Biochemist: The target is a bacterial malic enzyme N-terminal domain-containing protein: MSINKSEVFEYHSHKRPGKIEVVASKPLETQRHLSLAYSPGVAEVVTAIAEDNATAYSYTAKANLVAVISNGTAILGLGNLGALASKAVMEGKGVLFKQFADIDVFDIEVDTEDTEKLIEVVQAISPTFGGINLEDINHQNVSRLNSA

The starting design is a 66-residue minibinder: QDFEKNVHIFEKDGKLYIEILGFQAIFGKDSVTANEENVDKIEDPDLRMLAEKFLDLANVIKEFRQ

This is the structural model for those sequences.
């Protein structure tokens, strides 16, 4: 049984483009909810995290969020087609993490083949995530990135 | 080649299984296992690549949950 191109394109585009979406995990139906989620209540959470960074795992999505990071230089079966093209594959990785482990993923496509620049980007965005996973990056870059 | 014949995903005892020829990965709430040694035995390169991706998924999940 072969896969039809039009079925693939329909799967990825119909009703809502792509395979992932972002959903708020807390209610925001009332003025009270807004006061807790944002101003002025959120200031208490910000202060707590600044005083003890480990509390970010209690109060933010960081606790269950993995970055799947690629620059598209070794895309599955296709090779180096660039960071933007890799987004469709990286969204697929996110779906697998969610389906098999109930782990949330942001796929991050970094538009560079410069290894040092990629390391800098990964390090700079790492506070957002509880975990980092490198995908579809050519072999020359992977060992340096994992040690960083 | 024939993914429907050779790739099986099913639930058993509250765990999610994927089997690709001799490769098996099992995803539970508290445990993840995979028989890494069987990936290299898969002759079909497309199926072997798929098994490698699920092995990697299993390993990343184990690390994240530690």
């Amino acid at each position: 049984m072969s896969i039809n191109k039009s079925e693939v394109f329909e799967y990825h585009s119909h009703k809502r483009p792509g395979k992932i979406e972002v959903v708020a995990s807390k209610p925001l139906e009332t003025q009270r909810h807004l006061s807790l989620a944002y101003s002025p209540g959120v200031a208490e959470v910000v202060t707590a995290i600044a005083e003890d960074n480990a509390t970010a795992y209690s109060y933010t999505a960081k606790a269950n969020l993995v970055a799947v990071i690629s620059n598209g230089t070794a895309i599955l079966g296709l090779g180096n087609l660039g960071a933007l093209a890799s987004k469709a594959v990286m969204e697929g990785k996110g779906v697998l993490f969610k389906q098999f482990a109930d782990i949330d993923v942001f796929d991050i496509e970094v538009d560079t083949e410069d290894t040092e620049k990629l390391i800098e980007v990964v390090q700079a965005i790492s506070p957002t995530f509880g975990g980092i996973n490198l995908e579809d990056i050519n072999h020359q870059n992977v060992s340096r990135l994992n040690s960083a | 080649q024939d993914f429907e014949k050779n790739v099986h995903i099913f639930e058993k005892d509250g765990k999610l299984y994927i089997e690709i020829l001799g490769f098996q990965a099992i995803f539970g709430k508290d445990s993840v296992t995979a028989n890494e040694e069987n990936v290299d035995k898969i002759e079909d390169p497309d199926l072997r690549m798929l098994a490698e991706k699920f092995l990697d998924l299993a390993n990343v999940i184990k690390e994240f949950r530690q």

How does it sit?

Structural biologist: Its second helix lies across target L96, F97 and F100, with binder K53 and D56 near target K93, E135 and D136. The binder's strands also cover target F100. All structures and binding effects here are computed, not measured.

Biochemist: Binder D56 is near target E135, and V60 touches target F97 and N133. What happens with D56T and V60H?

Structural biologist: Predicted binding weakens. No reliable pose emerges to show which substitution is responsible.

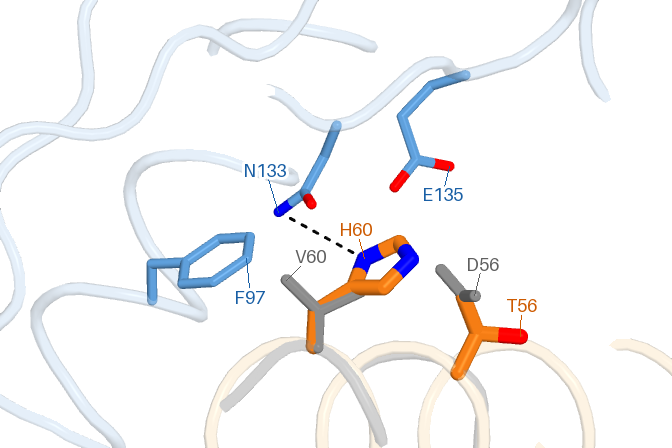
V60H and D56T, old side chains gray and new orange, with target F97, N133 and E135 in blue. Throughout, dashed lines are the polar contacts of just the one model drawn; the description keeps to bonds found in a majority of the models.

Biochemist: Binder E4 has no stable contact, while M49 touches target L76. Should E4V with M49T be avoided?

Structural biologist: Yes, predicted binding drops. The binder's placement is uncertain, leaving the cause open.

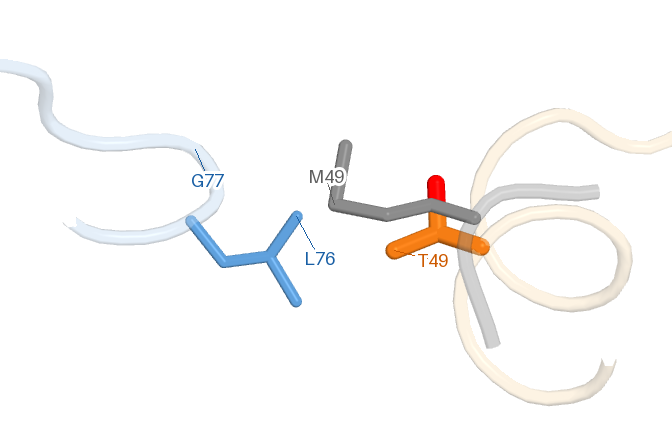
M49T with target L76 and G77.

Biochemist: Binder F27 rests on target F100. Is F27I, with M49R beside target L76, likely to strengthen binding?

Structural biologist: No, the pair is expected to weaken it, again without a dependable pose to explain why.

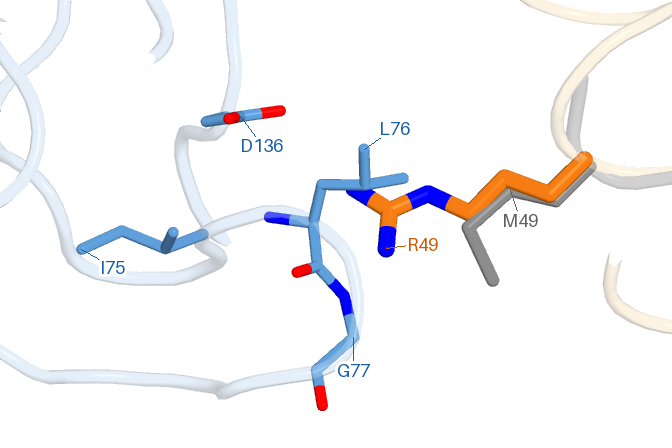
M49R, overlaid on the earlier design's pose, with target I75, L76, G77 and D136.

Biochemist: Binder F54 lies against target L96 and F100. What if we go with F54L?

Structural biologist: Modelled binding gets weaker. Leucine may cover that hydrophobic patch less well, though the pose is too uncertain to tell.

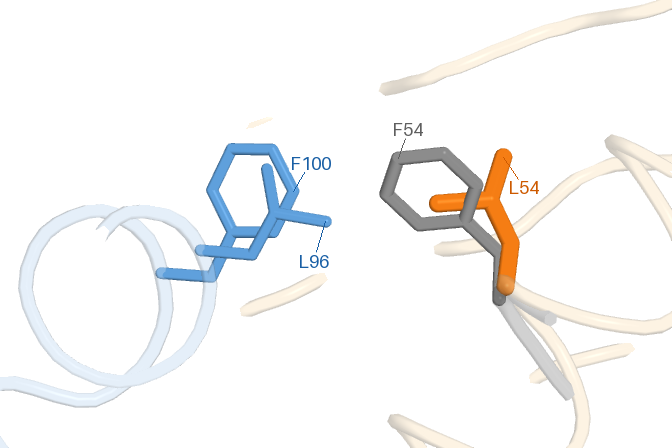
F54L with target L96 and F100.

Biochemist: Should we avoid V60F, replacing the valine against target F97 and N133?

Structural biologist: No, it boosts predicted binding, giving the best design so far. Phenylalanine keeps those contacts and reaches target V66, G131 and I132, probably filling space that valine leaves empty.

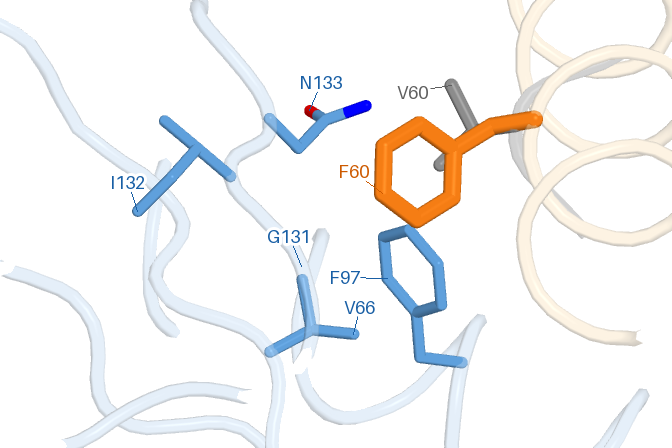
V60F with target V66, F97, G131, I132 and N133.

Biochemist: In that design, L16 touches target Q99 and F100, and K53 forms salt bridges with target E135 and D136. Are L16R and K53E likely to help?

Structural biologist: Yes, predicted binding improves, and both carry forward. R16 keeps leucine's partners. E53 touches target L76 and pairs with target K93, which may offset sitting near the two acids. Neither substitution can be credited alone.

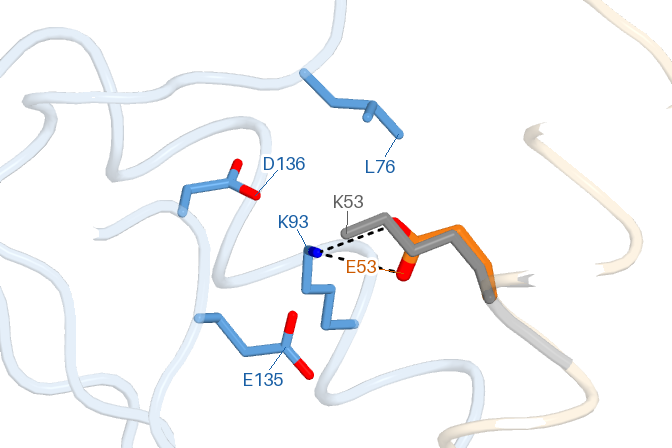
K53E with target L76, K93, E135 and D136.

Biochemist: Binder F27 and F54 share target F100, M49 touches target L76, and R65 hydrogen-bonds to the backbone of target A101. What happens with F27M, M49G, F54M and R65Y?

Structural biologist: Computed binding gets much weaker. Both methionines and Y65 preserve the old contacts, but G49 loses target L76. Glycine might also destabilize the helix, although its effect isn't isolated.

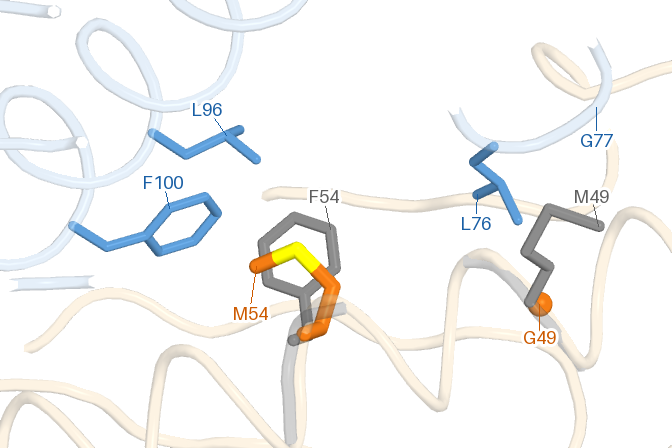
F54M and M49G with target L76, G77, L96 and F100.

Biochemist: Binder Y17 grazes target F100, F60 and I61 share target F97, and R65 bonds to target A101. Should the combination Y17A, F60W, I61W and R65M be avoided?

Structural biologist: Yes, predicted binding drops sharply, with no trustworthy pose. Adjacent tryptophans could overcrowd the site, but the other substitutions may contribute.

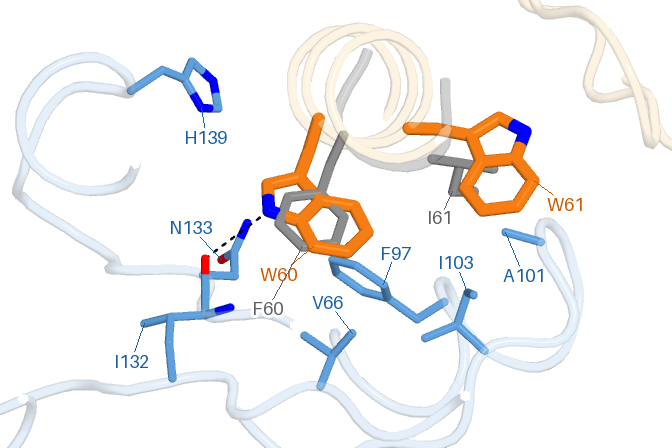
F60W and I61W with target V66, F97, A101 and I103.

Biochemist: Binder F64 nestles against target N64, V66, I103, G130 and G131. Is F64L likely to strengthen binding?

Structural biologist: No, it is predicted to weaken it. Leucine only skims that surface, and binder F60 and I61 lose contacts too, suggesting that the ring helps seat this end of the helix.

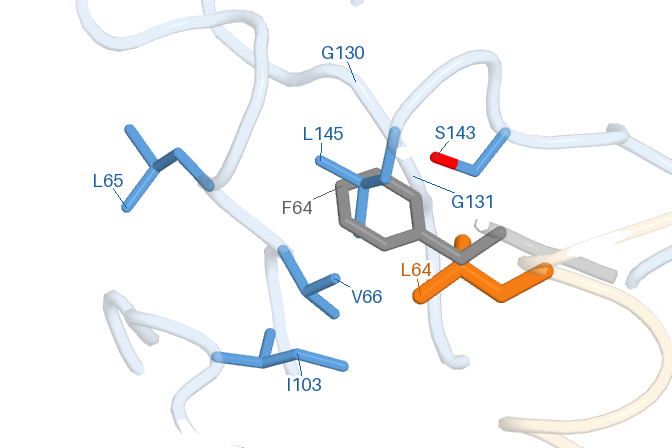
F64L with target V66, I103, G130 and G131.

Biochemist: What happens with F60A, removing the ring that spans target V66, F97 and G131 through N133?

Structural biologist: Predicted binding falls steeply. The pose is unresolved, but alanine is presumably too small to bridge those residues.

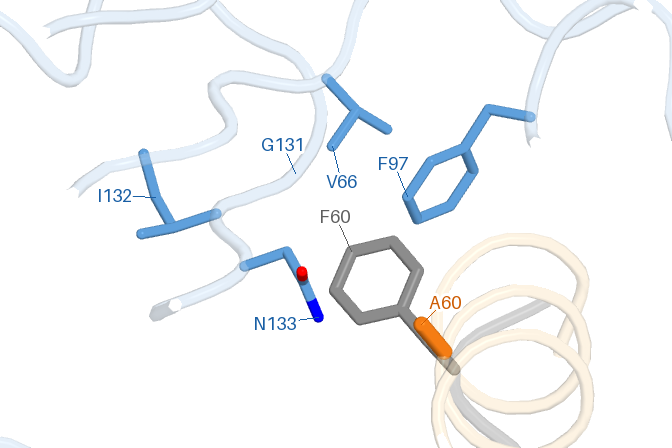
F60A with target V66, F97, G131, I132 and N133.

Biochemist: Binder R16 and Y17 adjoin target F100, L57 touches target L96 and F97, and I61 meets target F97, A101 and I103. Should we avoid combining R16K, Y17H, L57I and I61V?

Structural biologist: No, modelled binding improves, making this the best design so far. K16 hydrogen-bonds to the backbone of target Q99, I57 adds target K93, and H17 and V61 keep their predecessors' partners. Binder D56 gains a salt bridge to target K93 and a hydrogen bond to target N133, though it nears target E135. The helix may settle more snugly, but the credit belongs to the whole set.

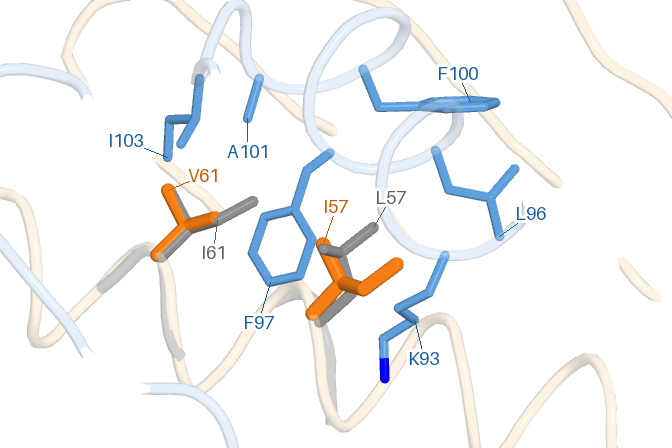
I61V and L57I with target K93, L96, F97, A101 and I103.

Biochemist: Binder F3 touches target M1, and I57 now lies on target K93, L96 and F97. Are F3L and I57S likely to help?

Structural biologist: No, weaker binding is expected. L3 has no lasting contact. S57 hydrogen-bonds to target K93 but leaves target L96, while binder D56 loses its salt bridge and hydrogen bond. The new polar contact probably cannot repay those losses.

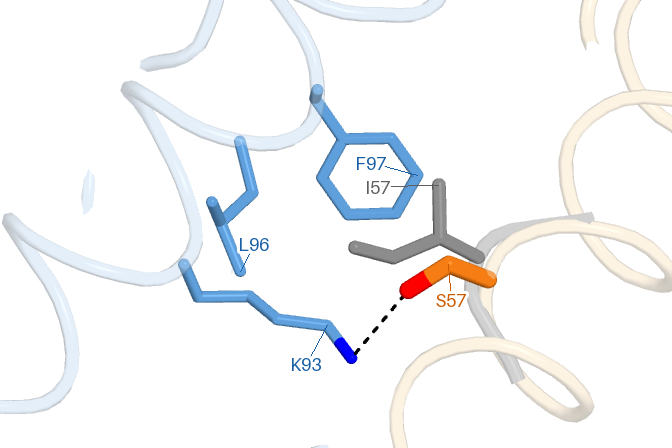
I57S with target K93, L96 and F97.

Biochemist: What happens with F60I, where the ring reaches from target F97 to V66 and I132?

Structural biologist: Predicted binding weakens. Like valine, isoleucine touches only target F97 and N133, so hydrophobicity without reach seems insufficient.

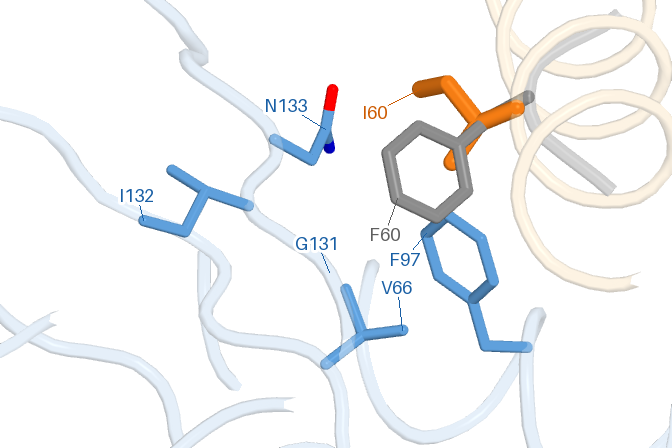
F60I with target V66, F97, G131, I132 and N133.

Biochemist: Should we avoid I57W, enlarging the side chain against target K93, L96 and F97?

Structural biologist: Yes, computed binding drops. Tryptophan trades target K93 for F100, while binder F54 loses its hold on target F100. The bulky ring may displace its neighbor.

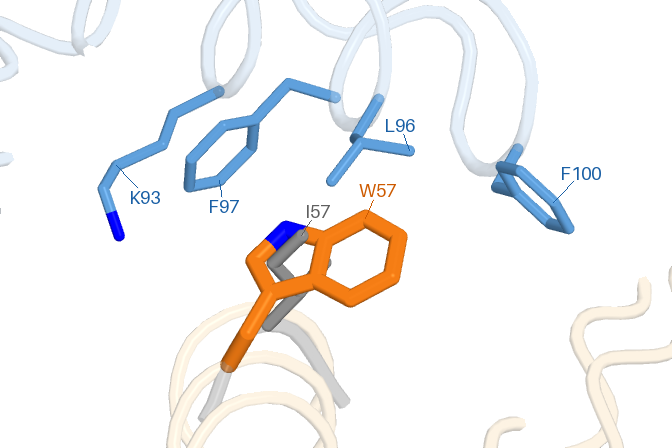
I57W with target K93, L96, F97 and F100.

Biochemist: Binder I9 and K16 touch target F100, D46 has no regular partner, and F60 sits between target V66 and F97. Are I9L, K16Y, D46Y and F60N likely to strengthen binding?

Structural biologist: No, they are predicted to weaken it greatly. L9 keeps its contact and Y46 gains none. Y16 loses the bond to target Q99, N60 reaches only target F97 and N133, and binder D56 loses its bonds. Losing the ring at 60 plausibly contributes, given F60A and F60I.

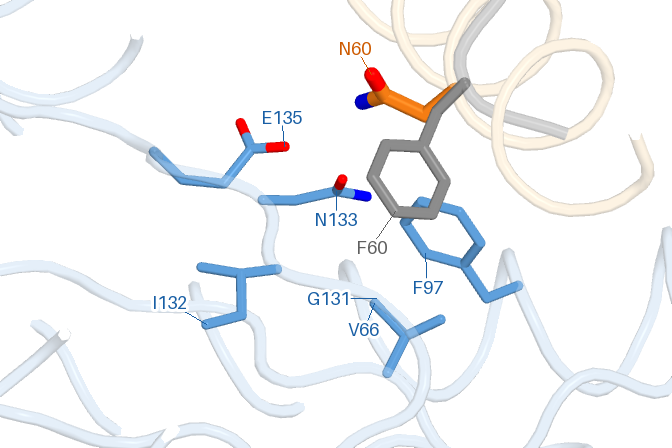
F60N with target V66, F97, G131, I132 and N133.

Biochemist: Binder E53 pairs with target K93, close to target E135 and D136. What happens with E53R?

Structural biologist: Nothing really; predicted binding is roughly unchanged, so E53 stays. Arginine forms salt bridges with both acids but sits beside target K93, apparently exchanging one mix of attraction and repulsion for another.

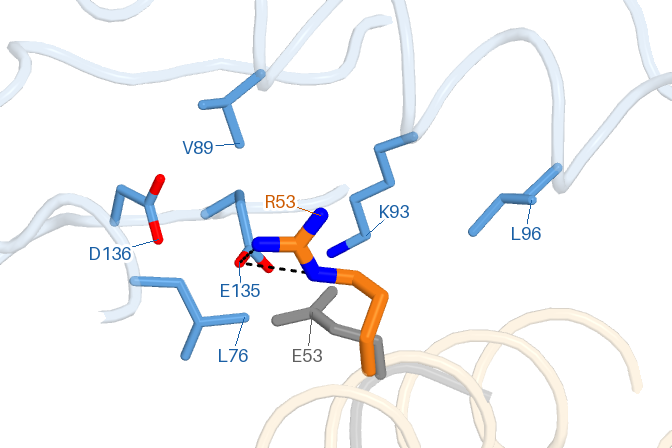
E53R with target L76, K93, E135 and D136.

Biochemist: Which design ranks best overall?

Structural biologist: The one carrying L16K, Y17H, K53E, L57I, V60F and I61V. It has a confidently modelled interface and far better predicted binding than the start: QDFEKNVHIFEKDGKKHIEILGFQAIFGKDSVTANEENVDKIEDPDLRMLAEEFLDIANFVKEFRQ

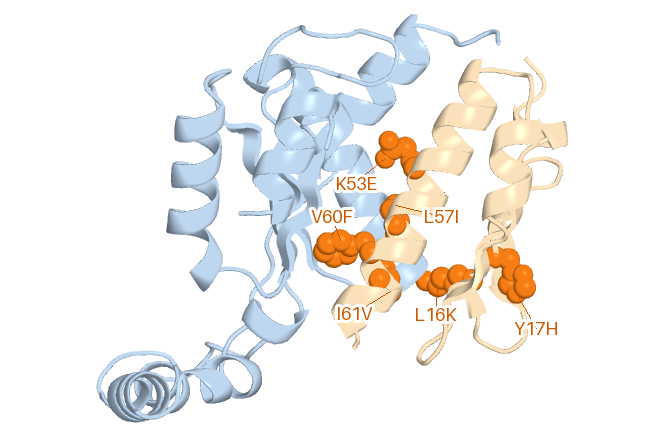
The final complex, target pale blue and binder pale orange, with side chains that differ from the start as orange spheres.

Biochemist: So what does this target want from a binder?

Structural biologist: The predictions favor a hydrophobic helix face with phenylalanines at 60 and 64, reaching target V66 and G131. Binder F54 and medium-sized aliphatic residues at 57 and 61 cover the target surface from L96 to I103. Binder I9, K16, I18 and F27 surround target F100, and M49 covers target L76.

At the polar edge, the favored design has D56 engaging target K93 and N133, while binder position 53 accepts glutamate or arginine. The predictions discourage shrinking binder 54, 60 or 64 and putting tryptophan at 57. Replacing M49, serine at 57 and paired tryptophans at 60 and 61 also look unfavorable, though that evidence comes only from combined substitutions.